An antibody Fv modelled against a bacterial PadR C-terminal domain-containing protein

The starting design is an antibody Fv that sits across two helices and the connecting loop of its target, a bacterial transcription regulator PadR C-terminal domain-containing protein. All structures and changes in binding described here are computed, and none is measured.

Target: MALSWQARPGIFQQQLERRRTFLQTELHREKETLRSILEEVGHAHHEAVWMVSLMIEQFRVELRWLGTLKRELPLRATARHPNYAPGQCL

Starting design: VH: EVQLQQSGGELAKPGASVKMSCKSSGYSFDFALIHWAKQAAGAGLEWIGYILPSVDFTAYNAAFKGKATLAADKSSSTAYMAAAALTSEDSAVYYCARRLGYPLEYWGQGTTLTVSS VL: DVLMTQAPLTLPVSLGDQASISCRSSQALVNKKGNNIFEWYLQKPGQSPALLIYKVNHQLSGVPDRFSGSGSGTDFTLKISRVEAEDLGVYYCFQRIKSSHTFGGGTKLEIK

Computed backbone of the complex, before any changes:
Amino acid sequence: MALSWQARPGIFQQQLERRRTFLQTELHREKETLRSILEEVGHAHHEAVWMVSLMIEQFRVELRWLGTLKRELPLRATARHPNYAPGQCL
Amino acid sequence: EVQLQQSGGELAKPGASVKMSCKSSGYSFDFALIHWAKQAAGAGLEWIGYILPSVDFTAYNAAFKGKATLAADKSSSTAYMAAAALTSEDSAVYYCARRLGYPLEYWGQGTTLTVSS
Amino acid sequence: DVLMTQAPLTLPVSLGDQASISCRSSQALVNKKGNNIFEWYLQKPGQSPALLIYKVNHQLSGVPDRFSGSGSGTDFTLKISRVEAEDLGVYYCFQRIKSSHTFGGGTKLEIK
Repeated sequence: MALSWQARPGIFQQQLERRRTFLQTELHREKETLRSILEEVGHAHHEAVWMVSLMIEQFRVELRWLGTLKRELPLRATARHPNYAPGQCL
Repeated sequence: EVQLQQSGGELAKPGASVKMSCKSSGYSFDFALIHWAKQAAGAGLEWIGYILPSVDFTAYNAAFKGKATLAADKSSSTAYMAAAALTSEDSAVYYCARRLGYPLEYWGQGTTLTVSS
Repeated sequence: DVLMTQAPLTLPVSLGDQASISCRSSQALVNKKGNNIFEWYLQKPGQSPALLIYKVNHQLSGVPDRFSGSGSGTDFTLKISRVEAEDLGVYYCFQRIKSSHTFGGGTKLEIK
């Protein structure tokens, strides 16, 4: 089993940063869509508002998850304390 | 019935910050638009902005960008307005008002802010 | 931004009189669907503002029939057919086209 911790350091971090930047751009775009809908409808109790709000929540959930992974990555080095041999998974 | 209960009056010094609250009872806080308005003594109403609590979406009157910050806490059904770098021109009664499908149908009782030197 | 100009600023009346309050906007108040997004509010002495009329001429439930709204485009009018003591206070027009939301300057309805 080739496990991700065998990959070069920083490739995964770079992938996380690219994903974070993309999601932030998409979140901004959805907020502008929400603004346009609210200007047209004049209130928030409307199907179009609900659907765009769902999209916003989905992007925010993934952004929060990426933040969690960023905090956990340093602990990966700690969990690989010298007592752990490569290839032994817990 | 929907009711909006605002926090008590505030006395502040110039340059300070304040945060006032607007607790909504009744249904559908998350998908209501919570508006804020200012009324200085002897003056008319001035619209500040609104927040959609479900996704923390805000819109502001340009005159209040940088002065006012709107927030909401869905778990307590409470909206907040913060104001920074206070001057005597910020002394006013501040109202929250709620819209669900009609215009500003429900209004809080107002929070009086006094900024004195 | 949309400027809202109310007239008169103060309207002295006797009880039972008919009252007429005007509100004029600097731009037409028509949304993409052709509807006028225009409202009237009353603030009685010592009280918070309260909605009277929405969509130009729709009374909120519980608002007396003596209140009527009319107008279109840039010119709007609130009429009170027979003023009662409970009608005294300051009347505000309000518009919400796009992200621009504006109150008029107010019209104080008071006893002569």

H: and L: mark the binder's heavy and light chains, each numbered sequentially; unprefixed residues belong to the target. CDR-H2 lies against the helices bearing Lys31 to Leu38 and Ser53 to Arg60. CDR-H1 reaches Trp50 and, with CDR-H3, the loop from Gly42 to His45, while the light chain meets Glu40 and Gly42.

The first variant is H:p.Leu33Arg + H:p.Phe57Leu + L:p.Lys98Arg. H:Leu33 rests on His43 and Ala44, H:Phe57 covers Lys31, Leu34, Arg35 and Leu38, and L:Lys98 grazes Glu39. Predicted binding is weaker, and no reliable pose emerges. A long, charged arginine may fit poorly against the loop.

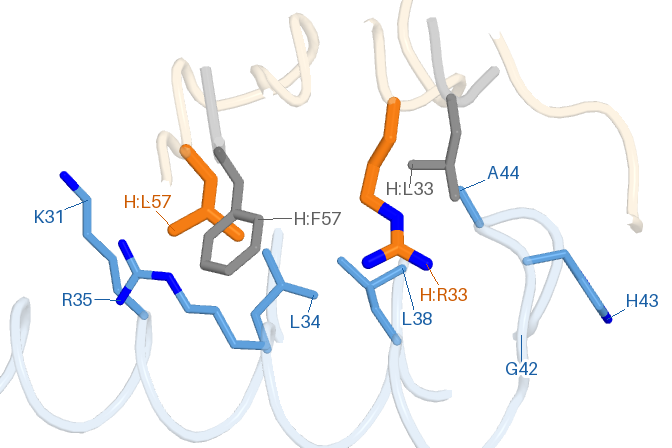
H:p.Phe57Leu and H:p.Leu33Arg near Leu34, Leu38, His43 and Ala44, with old side chains gray, new ones orange and target residues blue. Throughout, dashed lines are the polar contacts of just the one model drawn; the text counts only contacts that most of the models share.

H:p.Leu33Ile + H:p.Phe57Leu places aliphatic residues at the same two heavy-chain sites. The pair is predicted to be neutral. H:Leu57 loses Leu38, but H:Ile33 picks it up, which may compensate.

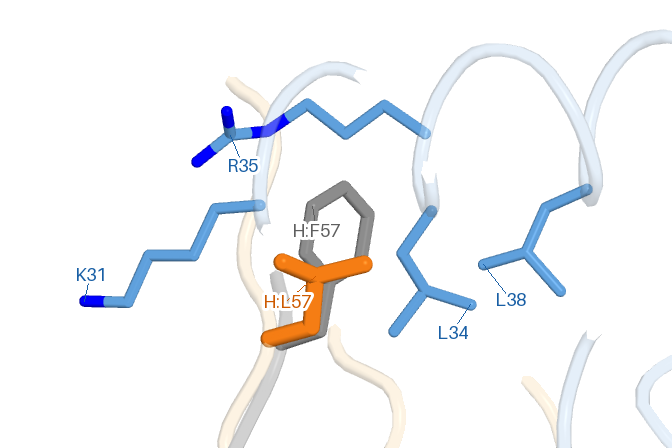
H:p.Phe57Leu beside Lys31, Leu34, Arg35 and Leu38.

H:p.Phe31Glu + H:p.Phe57Lys exchanges the rings lying on Trp50 and the Leu34 helix for charged groups. The variant is inferior by the score and cannot be placed with confidence. Loss of nonpolar packing is a plausible cause.

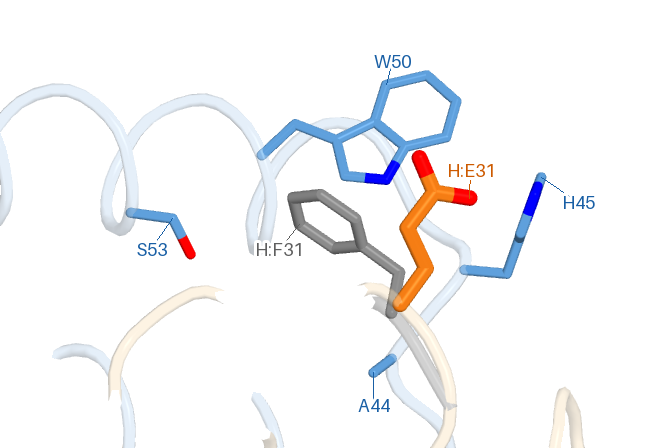
H:p.Phe31Glu, superimposed on the earlier pose, near His45 and Trp50.

H:p.Phe31Tyr + H:p.Phe57Ser + H:p.Leu100Phe alters both rings again, along with a CDR-H3 leucine touching His45. The combination is predicted to be harmful. The pose is uncertain, but serine is probably too small to cover the helix.

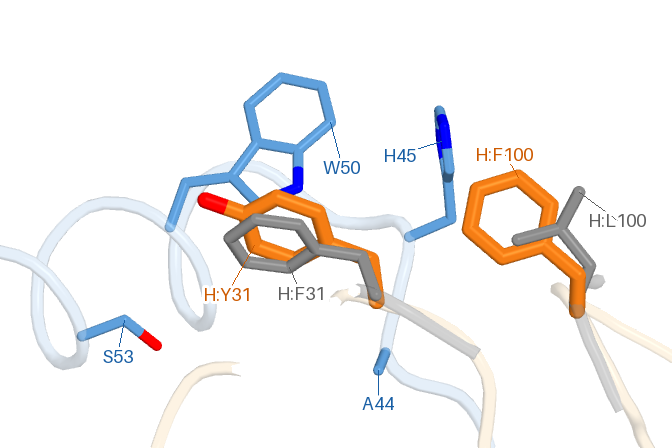
H:p.Phe31Tyr and H:p.Leu100Phe, superimposed on the earlier pose, near Ala44, His45 and Trp50.

Within CDR-H2, H:p.Ser54His + H:p.Asp56Trp + H:p.Phe57Asn changes a serine skimming Ser53 and Glu57, an aspartate skimming Arg60, and the ring over Leu34. These replacements are predicted to destabilize the complex. No dependable pose is available to distinguish crowding from lost packing.

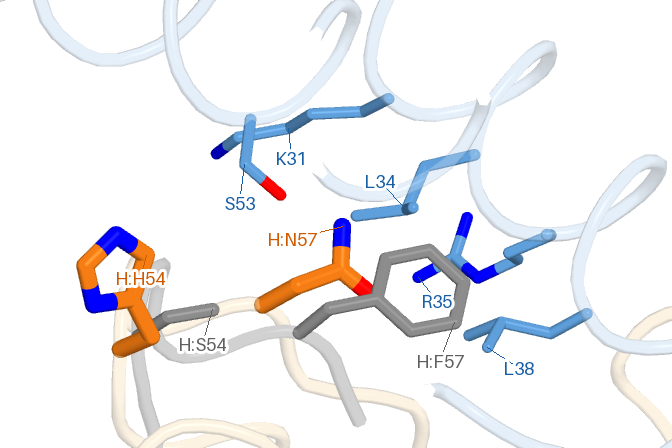
H:p.Phe57Asn and H:p.Ser54His near Leu34, Leu38 and Ser53.

H:p.Arg99Asn + H:p.Gly101Asp + H:p.Pro103Arg reworks CDR-H3, where H:Arg99 leans on His43, H:Gly101 only brushes it and H:Pro103 has no lasting contact. Predicted binding is stronger, and this variant becomes the running best. H:Asn99 hydrogen-bonds to the Gly42 backbone, H:Tyr102 settles on His43, and L:Lys33 meets Glu40. A short amide may suit the loop's exposed backbone, although no replacement is tested alone.

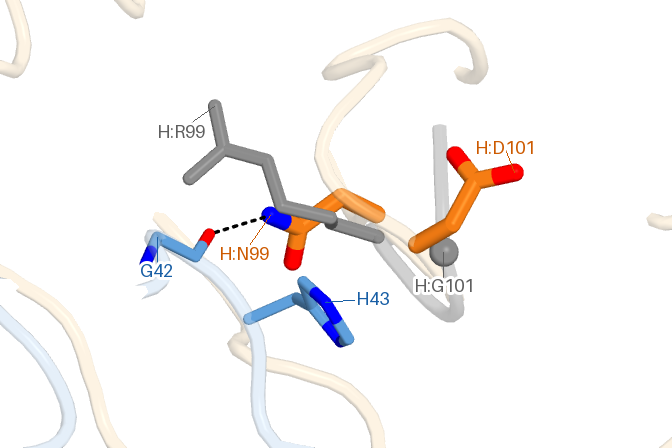
H:p.Arg99Asn and H:p.Gly101Asp beside Gly42 and His43.

H:p.Phe57Asp + H:p.Tyr102Gln + L:p.Ser99Thr replaces the rings on the Leu34 helix and His43, and a serine hydrogen-bonded to Glu39. The result is inferior to the running best by the score. H:Asp57 forms a salt bridge with Arg35 but gives up Lys31 and Leu38, H:Gln102 bonds to the Val41 backbone, and L:Thr99 reaches Arg35. The new polar contacts apparently do not repay the lost packing.

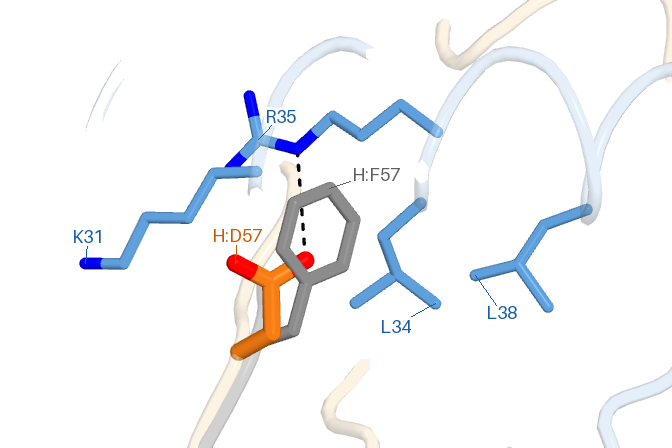
H:p.Phe57Asp among Lys31, Leu34, Arg35 and Leu38.

H:p.Phe31Tyr + L:p.Ile97Glu modifies the ring on Trp50 and a residue at the fringe of Glu39. The replacements are predicted to be harmless, without a gain. Both new side chains touch only lightly; added backbone hydrogen bonds from H:Leu100 to His43 and L:Ser99 to Glu39 may offset the looser packing.

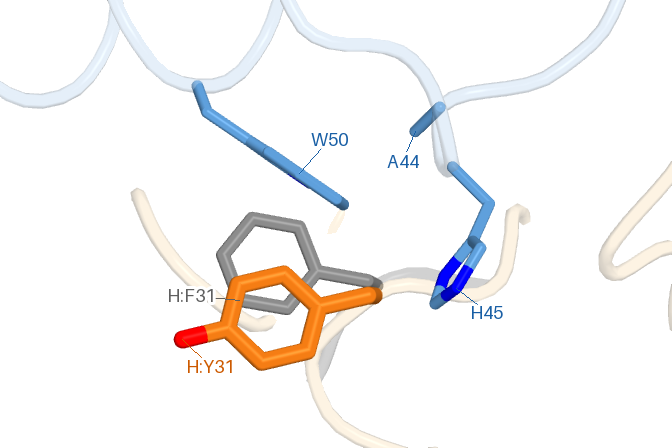
H:p.Phe31Tyr beside Ala44, His45 and Trp50.

H:p.Tyr50Phe + H:p.Leu52Ile + H:p.Ala59Ser changes CDR-H2 residues that lie, respectively, on Leu38, on Leu34 and Ala44, and at the edge of Arg35. Predicted binding is much weaker, with no credible pose. These conservative changes may disturb a closely fitted surface, but the responsible one is unknown.

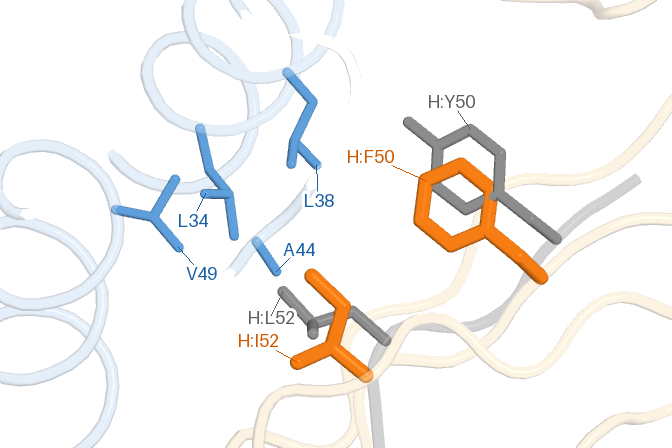
H:p.Leu52Ile and H:p.Tyr50Phe near Leu34, Leu38 and Ala44.

The next variant is H:p.Val55Ile + L:p.Ile37Phe + L:p.Lys98Arg. H:Val55 sits against Ser53, Ile56 and Glu57, its backbone bonded to Arg60; L:Ile37 grazes Val41 and Gly42; and L:Lys98 now has no persistent contact. The set is predicted to be beneficial and becomes the running best. H:Ile55 keeps the valine's contacts, L:Phe37 lies against Val41 and Gly42, and L:Arg98 skims Glu39. L:Asn31 gains a bond to the Glu39 backbone, while the bonds to Gly42 lapse. The larger ring plausibly fills space that isoleucine leaves open.

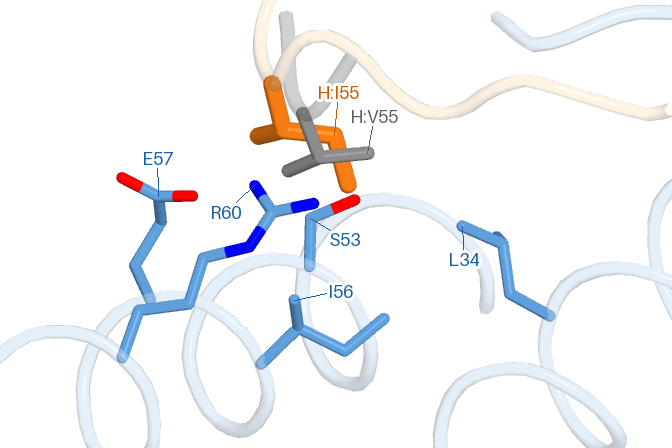
H:p.Val55Ile near Ser53, Ile56, Glu57 and Arg60.

H:p.Ile55Val + H:p.Tyr102Glu + L:p.Ser99Gly restores the valine opposite Ile56, replaces a ring now on Gly42, and trims a residue whose backbone bonds to Glu39. Predicted binding is essentially unchanged. H:Val55 loses Ile56 and H:Glu102 makes only glancing contact, but L:Gly99 keeps the backbone bond and H:Asn99 regains Gly42. Neither the isoleucine nor the tyrosine appears indispensable.

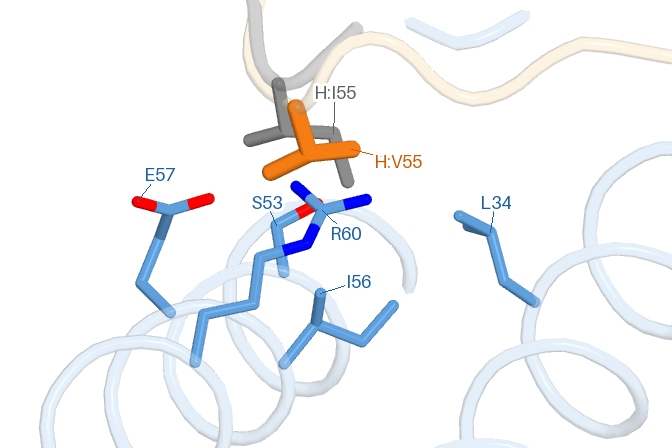
H:p.Ile55Val near Ser53, Ile56, Glu57 and Arg60.

H:p.Phe31Gln + H:p.Tyr102Arg removes the rings touching His45 and Trp50 at one site and Gly42 at the other. The pair is predicted to be deleterious. H:Gln31 hydrogen-bonds to Trp50, H:Arg102 lies on His43, and H:Ser28 loses its bond to His45. An amide is probably a poor substitute for aromatic packing here.

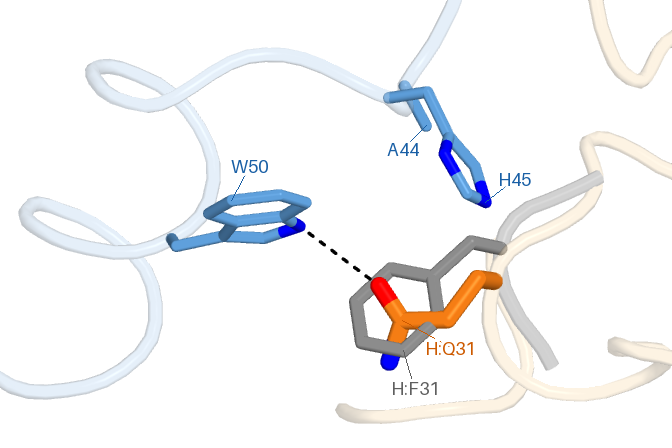
H:p.Phe31Gln beside Ala44, His45 and Trp50.

H:p.Phe31Trp + L:p.Ser99Thr enlarges the ring on His45 and Trp50 and the serine bonded to Glu39. This variant is superior by the score and is carried forward as the running best. H:Trp31 spans His45, Val49, Trp50 and Ser53 and forms a backbone-to-backbone hydrogen bond with His45. L:Thr99 touches Arg35 and bonds to Glu39 through both backbone and side chain, and L:Arg96 regains Gly42. The broad indole likely fills its site more completely, though threonine may share the credit.

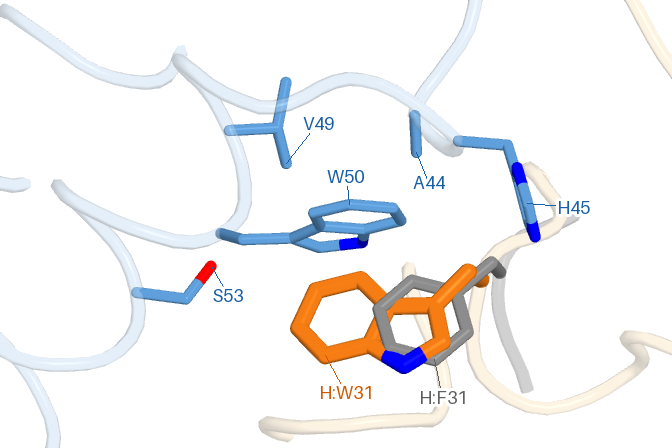
H:p.Phe31Trp among His45, Val49, Trp50 and Ser53.

H:p.Ala32Arg + L:p.Val30Leu + L:p.Lys33Asn changes two residues without stable target contacts and a lysine brushing Glu40. Predicted binding is weaker. The light-chain contacts hardly change, but H:Arg32 packs against and hydrogen-bonds to His45, while H:Trp31 loses its packing there. The arginine may compete with its neighbor.

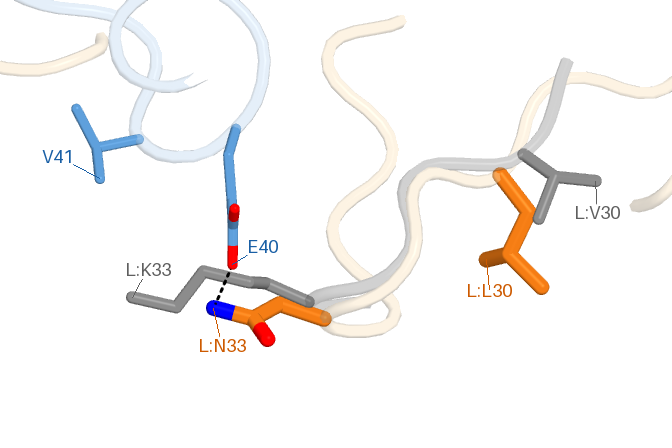
L:p.Lys33Asn and L:p.Val30Leu near Glu40 and Val41.

H:p.Ser28Ala + H:p.Tyr50Leu + L:p.Asn31Ser affects a hydrogen bond to His45, packing on Leu38, and bonds to the Glu39 and Glu40 backbone, respectively. The combination is predicted to destabilize the complex. H:Ala28 and H:Leu50 disengage, and L:Ser31 merely grazes Glu40. The smaller side chains seem unable to reach or bond with their former partners.

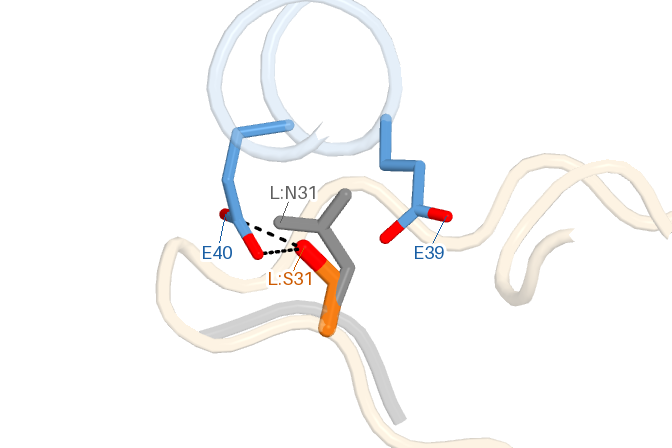
L:p.Asn31Ser beside Glu39 and Glu40.

In H:p.Leu33Val + H:p.Phe57Tyr + L:p.Arg96Thr, the old leucine rests on Leu38 and Ala44, the phenylalanine covers the Leu34 helix, and the arginine bonds to the Gly42 backbone. The variant is markedly inferior by the score. H:Val33 retains only faint contact, L:Thr96 loses Gly42, and H:Tyr57 bonds to the Lys31 backbone but leaves Arg35. Several losses probably add up.

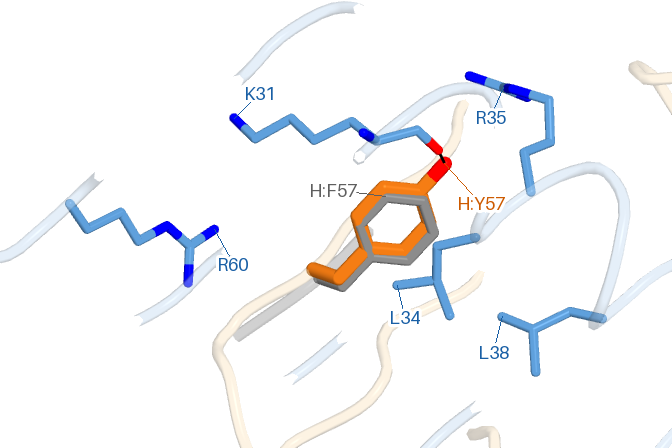
H:p.Phe57Tyr near Lys31, Leu34, Arg35 and Leu38.

H:p.Phe57Leu + H:p.Asp101Asn + H:p.Tyr102Leu alters the ring over the helix, plus an aspartate grazing Gly42 and His43 and a tyrosine lying on both. The set is predicted to be strongly deleterious. H:Leu57 loses Leu38, H:Leu102 loses Gly42, and H:Asn101 remains peripheral. Leucine at H:57 was tolerated alongside H:Ile33, as was replacing H:Tyr102 in another variant, so these contacts do not fully explain so large a drop.

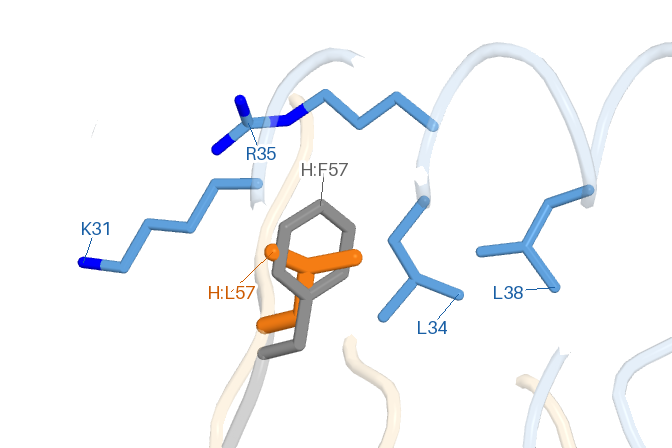
H:p.Phe57Leu beside Lys31, Leu34, Arg35 and Leu38.

H:p.Leu33Glu + H:p.Leu100Phe + L:p.Lys32Arg changes the leucine on Leu38 and Ala44, and residues lightly touching His45 and Glu40. Predicted binding is far weaker, and the Fv adopts a different pose. H:Glu33 leaves Leu38 for His43 and bonds to the Ala44 backbone, H:Phe100 has no steady partner, and L:Arg32 stays marginal. Charge at H:33 may again be unsuitable.

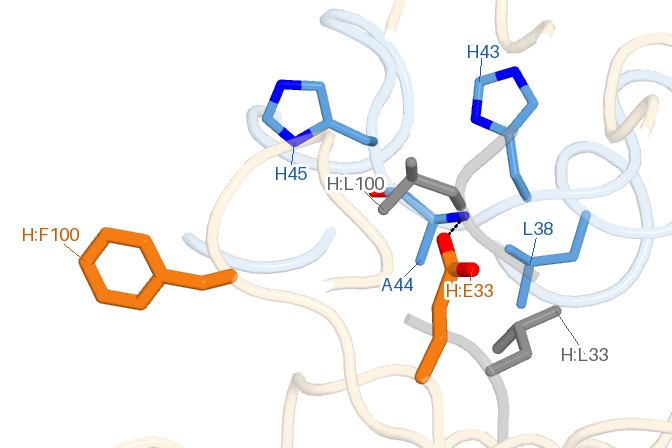
H:p.Leu33Glu and H:p.Leu100Phe near Leu38, His43, Ala44 and His45.

The best design overall carries H:p.Phe31Trp + H:p.Val55Ile + H:p.Arg99Asn + H:p.Gly101Asp + H:p.Pro103Arg + L:p.Ile37Phe + L:p.Lys98Arg + L:p.Ser99Thr. It is far superior to the start by the score, and its interface is predicted with moderate confidence.

Final design: VH: EVQLQQSGGELAKPGASVKMSCKSSGYSFDWALIHWAKQAAGAGLEWIGYILPSIDFTAYNAAFKGKATLAADKSSSTAYMAAAALTSEDSAVYYCARNLDYRLEYWGQGTTLTVSS VL: DVLMTQAPLTLPVSLGDQASISCRSSQALVNKKGNNFFEWYLQKPGQSPALLIYKVNHQLSGVPDRFSGSGSGTDFTLKISRVEAEDLGVYYCFQRIRTSHTFGGGTKLEIK

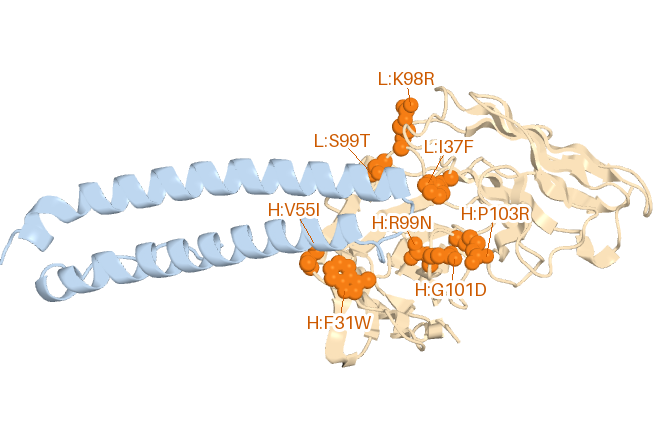
The whole final complex, with the target pale blue, the binder pale orange and side chains that differ from the start as orange spheres.

Although every replacement was assessed alongside others, the predictions favor nonpolar cover on this target's helices. That means a large aromatic, preferably tryptophan, at H:31 against Trp50, phenylalanine at H:57 over Leu34 and Leu38, H:Tyr50 and H:Leu52 retained, leucine or isoleucine at H:33, and isoleucine or valine at H:55. From Glu39 to His45, they favor hydrogen-bonding side chains, several directed at the target backbone: H:Ser28, H:Asn99, L:Asn31, L:Asn35, L:Arg96 and L:Thr99. L:Phe37 adds packing on Val41 and Gly42, as the more replaceable H:Tyr102 does on Gly42 and His43. The predictions disfavor charge at H:33, charged or small polar residues at H:31 and H:57, bulk at H:32, and shortening the side chains that reach the target backbone.